Researcher: The target is a DUF3828 domain-containing protein from Acinetobacter: MKFKLFVLISLGILSGCVSANNDEKCFKDSKSLIINLYEAFPVDGNKIVESSDRKIISRFFNKQLTTMLLNDYKCRGESNGVCNIDFNILNNSQDDLGKFKILQATNNIVTVKFDTPTHGEFIDFVIENKGECKLIKNIKYNNSNLLDLLGK

The starting nanobody, numbered sequentially like the target, is: EVQLVESGGGLVQPGGSLRLSCAASGFTFDDYIMSWVRQAPGKGLEWIGRILDEDYTNYNPSLESLVTISRDNSKNTLYLQMNSLRAEDTATYYCARGGSPGTDGPFDFDYWGQGTTVTVSS

In silico complex, binder last:
């Protein structure tokens, strides 16, 4: 005789996920943009600098920055070495820094912190608004920024 | 009810020092980035700096040697210490909630104080 197991977990939890994920093509919220960026490119290595996938990069970065990132990736492959970027642009490090925390998120800027044993690492994502869509147009670090680093 | 009220402005001689205060209310002060901004007469806004948490600040590089930002979270108060003041430091000084290092603005603050005026004059 066969065994039966009906686990009726009546989790009447229908409602929760309705609003946030209507954006099929772009991010309409700067906080969501950055959270999804770190989910797509975990900060355990140089993943975004080593991507050649325009479709993935252009989900998060504006056209100018997408092109510059792809050009730097190609330049490193062709030069058999370093071009403009040799660090993880999402944590400003060659090391894993662990989890991030969002300190502010507005229509124009998202600021994140990575905890370190001595000094926090802080990153400003500068946001471009194209209609209701939000894209990254620059990343600012304490003494530099991504556009300048890539434009050399 | 978010309120930011600056105080401590006034007349000071060149080479003098001044400490400005900003009393914050209506929000959980500890959870927010706070900034100082100034506007000289007839000029645009100039970002002075921000304090991200009690141990970390960013300054406008041109002002870094002249200013110190601190906060006392138990008093919900932001401070700006200014030293070696010059005539060009004459401005209205504002505290604001939020912000980033702005070489280009926008500073992107959601609340501002009414400002306190500092005059550096002999």
């Amino acid at each position: 005789m066969k065994f039966k197991l009906f686990v009726l977990i009546s989790l009447g939890i229908l409602s929760g996920c309705v609003s946030a994920n209507n954006d099929e093509k772009c991010f309409k919220d700067s906080k969501s943009l950055i959270i999804n960026l770190y989910e797509a490119f975990p900060v355990d290595g140089n993943k975004i600098v080593e991507s050649s996938d325009r479709k993935i990069i252009s989900r998060f970065f504006n056209k100018q920055l997408t092109t510059m990132l792809l050009n730097d990736y190609k330049c490193r492959g062709e030069s058999n070495g370093v071009c403009n970027i040799d660090f993880n642009i999402l944590n400003n490090s060659q090391d894993d820094l662990g989890k991030f925390k969002i300190l502010q998120a507005t229509n124009n800027i998202v600021t994140v912190k990575f905890d370190t044993p001595t000094h926090g690492e802080f990153i400003d994502f500068v946001i471009e608004n194209k209609g209701e869509c939000k894209l990254i147009k620059n990343i600012k670090y304490n003494n530099s920024n991504l556009l300048d680093l890539l434009g050399k | 009810e978010v309120q930011l009220v600056e105080s401590g402005g006034g007349l000071v001689q060149p080479g003098g020092s001044l400490r400005l205060s900003c009393a914050a209310s209506g929000f959980t002060f500890d959870d927010y980035i706070m900034s100082w901004v100034r506007q000289a007469p007839g000029k645009g806004l100039e970002w002075i700096g921000r304090i991200l948490d009690e141990d970390y600040t960013n300054y406008n590089p041109s002002l870094e040697s002249l200013v110190t930002i601190s906060r006392d979270n138990s008093k919900n108060t932001l401070y700006l210490q200014m030293n070696s003041l010059r005539a060009e430091d004459t401005a209205t000084y504002y505290c604001a909630r939020g912000g980033s290092p702005g070489t280009d603005g926008p500073f992107d603050f959601d609340y501002w104080g009414q400002g306190t005026t500092v005059t550096v004059s002999s």

Modeller: All structures and binding effects here are computed predictions, not measurements.

Researcher: Is R50T+G99H+D108Q an upgrade over the starting nanobody?

Modeller: No, it's a predicted downgrade. Originally, binder Arg50 forms a salt bridge with target Asp124, Gly99's backbone hydrogen-bonds to target Gln104, and Asp108 bonds to target Thr106 and Asn108. The candidate cannot be placed reliably, but neutral threonine would forfeit that salt bridge.

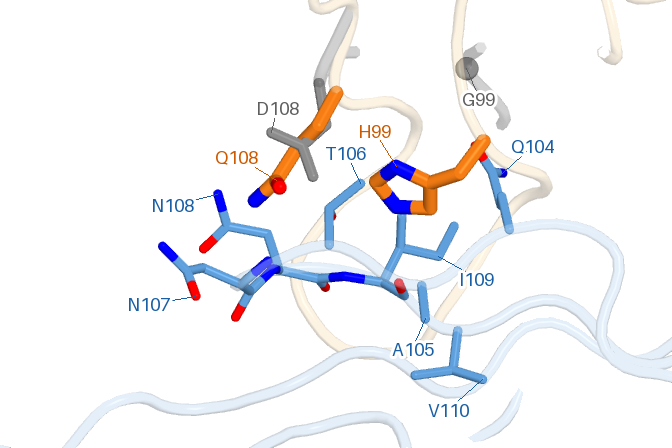
D108Q and G99H are overlaid on the earlier pose, with old side chains gray, new ones orange, and target residues, including Gln104, Thr106 and Asn108, blue. These views use one predicted model apiece and draw its polar contacts as dashes; the discussion ignores those that don't recur across predictions.

Researcher: With L52T+T103Q, would you call the binder stronger or weaker?

Modeller: Weaker, by prediction. Binder Leu52 in CDR2 rests against target Leu103 and Phe122, while binder Thr103 has no steady partner. The new contacts are uncertain, though small, polar threonine may cover that hydrophobic patch poorly.

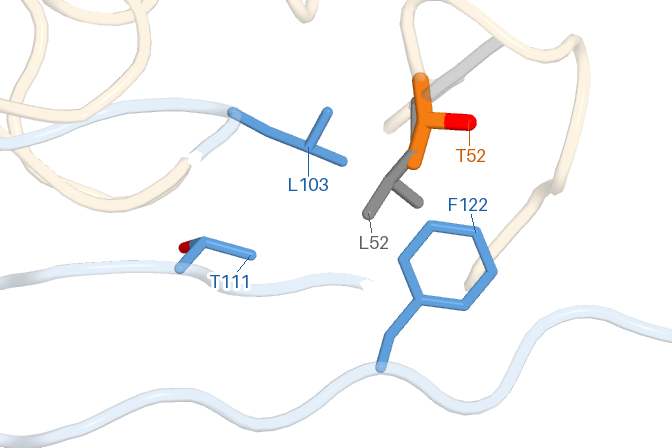
L52T is overlaid on the earlier pose beside target Leu103, Thr111 and Phe122.

Researcher: Does Y56F+G99N+D108N make a better binder?

Modeller: No, a worse one is predicted. Binder Tyr56, which lies against target His119 and Phe122, loses its hydroxyl, and binder Asp108 loses its charge. Replacing flexible Gly99 might strain its bond to target Gln104, but no dependable pose confirms this.

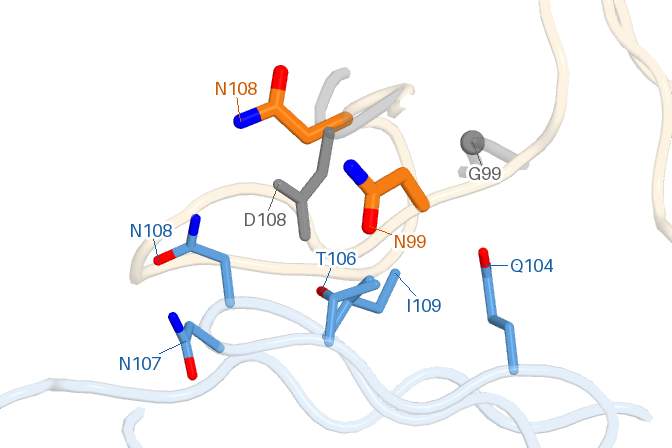
D108N and G99N are overlaid on the earlier pose near target Gln104, Thr106 and Asn108.

Researcher: Weaker or stronger with S100H+P101V+G105L?

Modeller: Predicted weaker. In the binder's CDR3, Ser100 touches target Ile109, Pro101's backbone bonds to target Lys140, and Gly105 has no lasting contact. Bulkier side chains may disturb this loop, although their placement is unresolved.

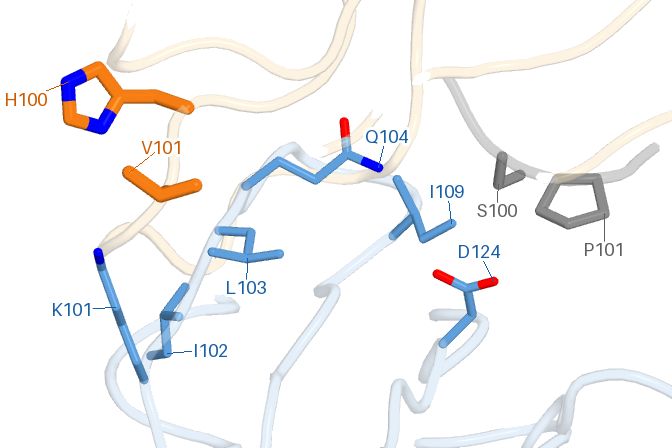
P101V and S100H are overlaid on the earlier pose near target Gln104, Ile109 and Asp124.

Researcher: Is Y56E+S100V an upgrade?

Modeller: No, a computed downgrade, with no clear binding arrangement. Binder Tyr56's ring meets target His119 and Phe122, and charged glutamate is probably a poor substitute. Binder Ser100, beside target Ile109, also loses its hydroxyl, so either swap could matter.

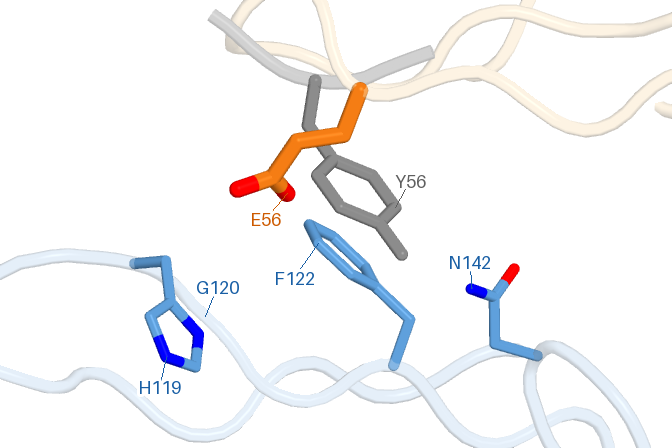
Y56E is shown with target His119, Phe122 and Asn142.

Researcher: Would L52M+G98H+G99H leave it stronger or weaker?

Modeller: Weaker, as modelled. Binder Leu52 contacts target Leu103 and Phe122, and both glycines sit by target Gln104, one grazing it and one hydrogen-bonded. Histidines might crowd that spot, but their contacts cannot be assigned.

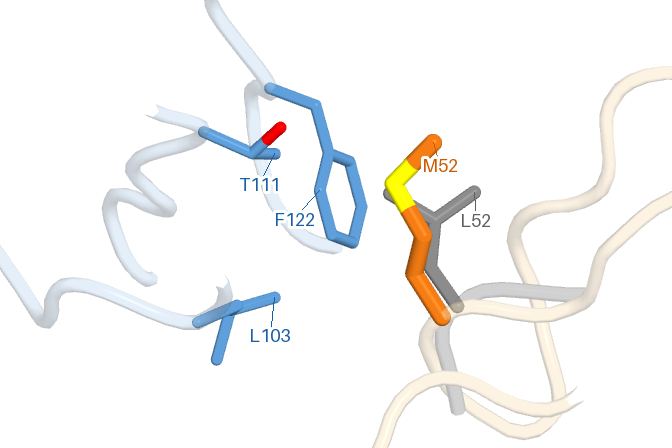
L52M is shown with target Leu103, Thr111 and Phe122.

Researcher: Does D53T+S100T+P101T improve the binder?

Modeller: Yes, it does in the predictions, becoming the best design so far. Binder Thr100 keeps the contact with target Ile109 and adds a hydrogen bond to target Asp124. Binder Thr101 bonds through its backbone to target Asp124 and Lys140, plausibly helped by an amide hydrogen that proline lacks.

Binder Asp53's salt bridge to target Lys113 disappears, but binder Glu54 takes it over, and binder Gly105 gains a backbone bond to target Lys140. All three swaps carry forward, with their separate contributions unknown.

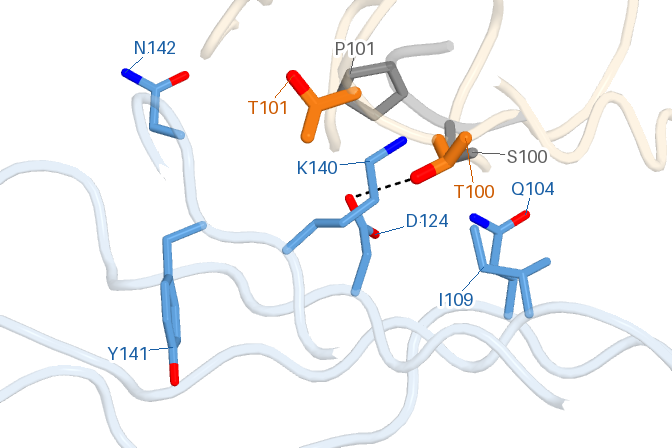
P101T and S100T are shown with target Ile109, Asp124 and Lys140.

Researcher: Weaker or stronger after adding L52I+T101I+G102D?

Modeller: Much weaker, by prediction, and without a trustworthy pose. Beforehand, binder Leu52 touches target Phe122, Thr101 bonds to target Asp124 and Lys140, and binder Gly102 grazes that lysine. Aspartate might complement the lysine's charge, but the loop may need glycine's flexibility.

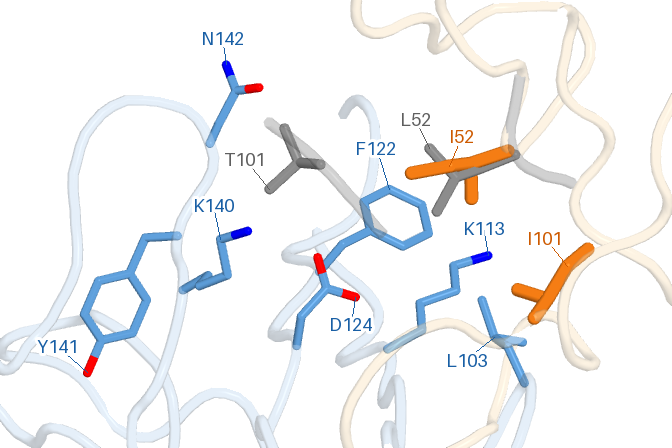
T101I and L52I are overlaid on the earlier pose near target Phe122, Asp124 and Lys140.

Researcher: Is T101K+G102E an upgrade over the best design so far?

Modeller: No, an expected downgrade. Long, charged side chains replace binder Thr101 and Gly102 beside target Lys140. They could upset the backbone bonds to target Asp124 and Lys140, though the resulting geometry is unclear.

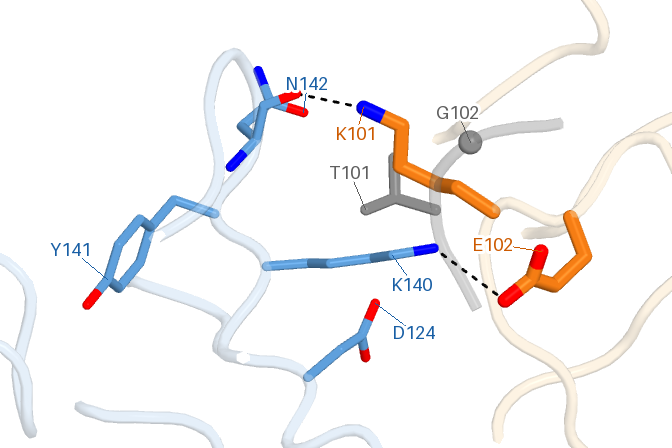
T101K and G102E are shown with target Asp124, Lys140 and Asn142.

Researcher: With G99A+D104S, would binding be stronger or weaker?

Modeller: Far weaker, as computed. Serine cannot reproduce binder Asp104's salt bridge to target Lys140, and alanine may constrain the backbone where binder Gly99 bonds to target Gln104. Without a reliable structure, both explanations remain inferences.

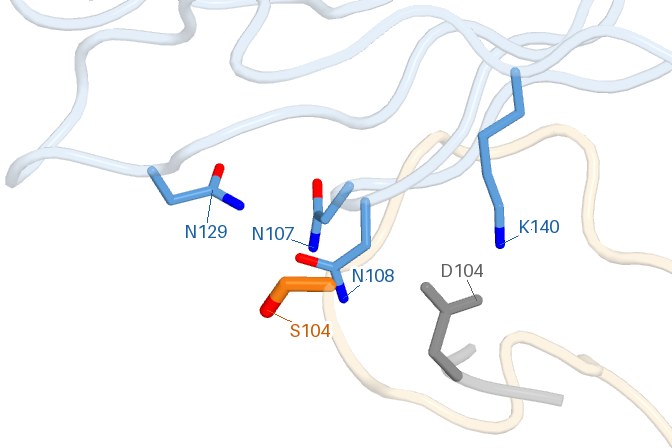
D104S is overlaid on the earlier pose near target Asn108, Asn129 and Lys140.

Researcher: Does L52F+T53E+P106Y make a better binder?

Modeller: No, a much worse one is predicted. Before the swaps, binder Leu52 meets target Phe122, Thr53 skims target Leu103 and Lys113, and binder Pro106 rests on target Asn108, Ile109 and Val126. All three grow larger, but the candidate has no settled pose to explain the loss.

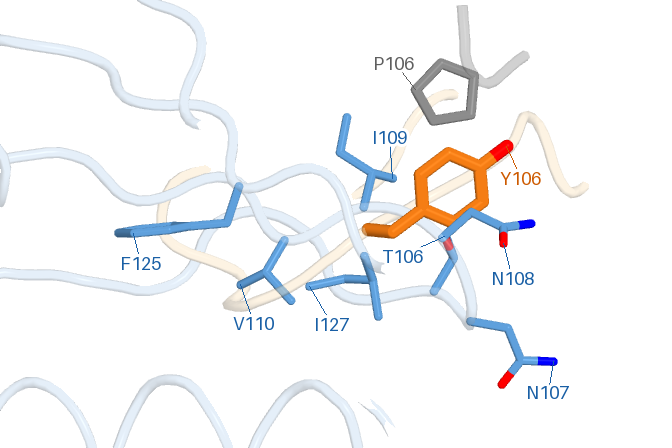
P106Y is overlaid on the earlier pose near target Asn108, Ile109 and Phe125.

Researcher: Weaker or stronger with just L52F+P106Y?

Modeller: Much stronger in the predictions, so both swaps join the best design so far. Binder Phe52 spans target Leu103, Thr111 and Phe122, where leucine reached only the last, suggesting that a broad ring suits this patch. Binder Tyr106 keeps only target Val126 of proline's partners, but adds a backbone bond to target Lys140.

The nanobody shifts: its Tyr56 moves from target His119 to Leu103 and Lys113, its Asn58 reaches target Phe122, and its Glu54 loses the salt bridge. The previous candidate differs only by T53E, which isolates that swap as harmful in this setting.

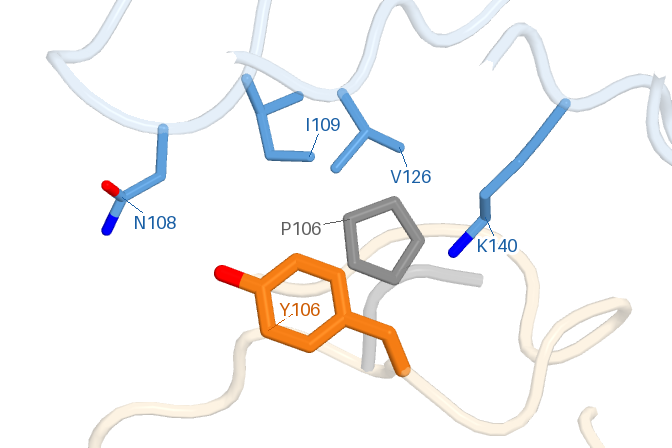
P106Y is shown near target Val126 and Lys140, with the old binder overlaid on the new pose.

Researcher: Is D30S+D55G+T103S an upgrade?

Modeller: Yes, a predicted upgrade, and all three carry forward. Binder Ser103 retains threonine's contacts with target Asn143, Ser144 and Asn145, and adds a hydrogen bond to target Tyr141's backbone. Perhaps the smaller side chain fits this loop more closely. Binder Thr101 gains contact with target Asn142, while binder Tyr106 leaves target Val126. Binder positions 30 and 55 have no steady contacts before or after, though they could contribute indirectly.

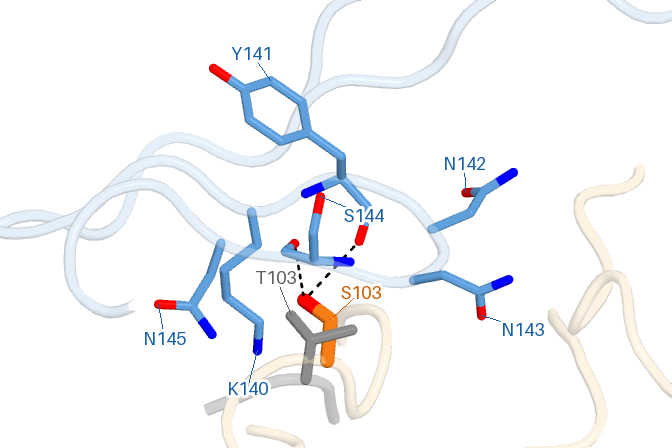
T103S is shown with target Tyr141, Asn143, Ser144 and Asn145.

Researcher: Would F52R+Y56F+F109L give a stronger or weaker binder?

Modeller: Far weaker, as modelled, with its placement uncertain. Arginine would bring charge to binder Phe52's largely hydrophobic site, and phenylalanine lacks the hydroxyl with which binder Tyr56 can bond to target Lys101. Binder Phe109 only brushes target Phe3 beforehand.

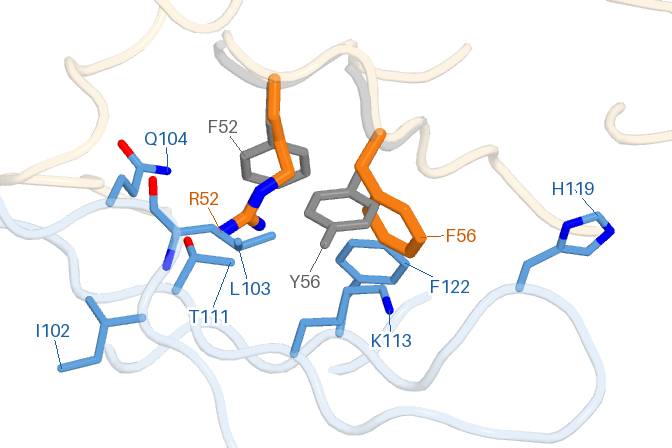
Y56F and F52R are overlaid on the earlier pose near target Leu103, Lys113 and Phe122.

Researcher: Does Y56E+N58Y+Y106F improve binding?

Modeller: No, predicted binding is much worse, and the pose shifts. Binder Glu56 forms a salt bridge with target Lys113, but gives up tyrosine's packing and its bond to target Lys101. Binder Tyr58 touches target Phe122 and Asn142 without asparagine's hydrogen bond. Binder Phe106 contacts target Val126 instead of bonding to target Lys140. The new contacts apparently cannot repay those losses.

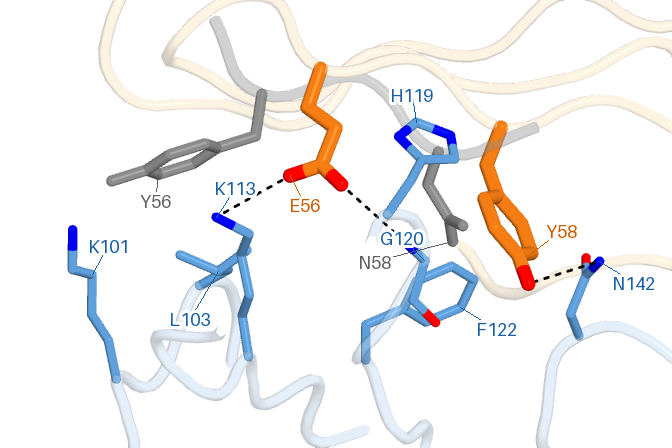
Y56E and N58Y are shown with target Lys101, Lys113, Phe122 and Asn142.

Researcher: Weaker or stronger with F52V+F109Y+D110I?

Modeller: Predicted far weaker, with no dependable picture of the contacts. Valine is probably too short to span target Leu103, Thr111 and Phe122 as binder Phe52 does. Binder Phe109 and Asp110 make little or no contact beforehand, but changing them might reshape CDR3.

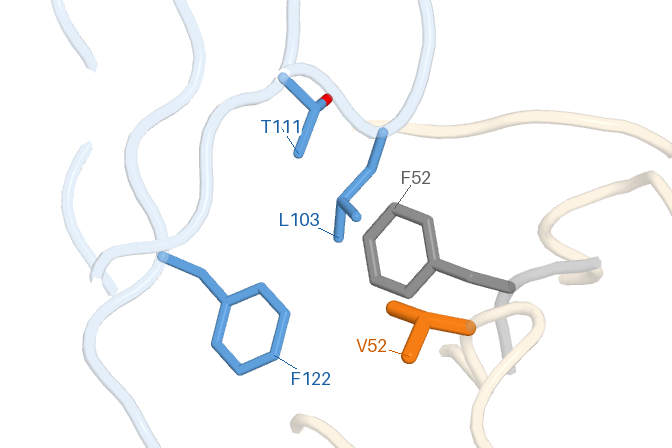
F52V is shown with target Leu103, Thr111 and Phe122.

Researcher: Which design is best overall?

Modeller: The one carrying D30S+L52F+D53T+D55G+S100T+P101T+T103S+P106Y, with a confidently modelled interface and far better predicted binding than the start: EVQLVESGGGLVQPGGSLRLSCAASGFTFSDYIMSWVRQAPGKGLEWIGRIFTEGYTNYNPSLESLVTISRDNSKNTLYLQMNSLRAEDTATYYCARGGTTGSDGYFDFDYWGQGTTVTVSS

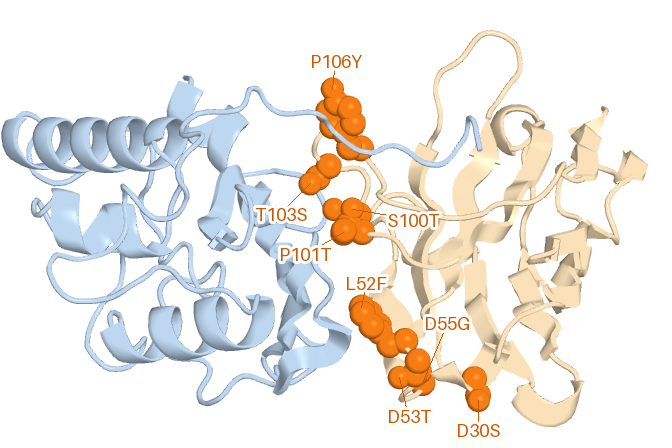
The whole final complex shows the target in pale blue, the binder in pale orange, and side chains that differ from the start as orange spheres.

Researcher: What does this target want from a binder?

Modeller: The predictions favor aromatic rings at binder positions 52 and 56 over target Leu103 and Phe122, with binder Tyr56 and Asn58 also supplying hydrogen bonds. In CDR3, they favor small polar residues, Thr100, Thr101 and Ser103, along target Asp124 and the stretch from Lys140 to Asn145, with binder Tyr106 bonding through its backbone. They also favor keeping the salt bridges from binder Arg50 to target Asp124 and binder Asp104 to target Lys140.

The clearest thing to avoid is glutamate at binder position 53. Candidates also fare worse when they replace binder Tyr56, Gly99 or Gly102, or put a small or charged residue at 52, though those swaps always come with others.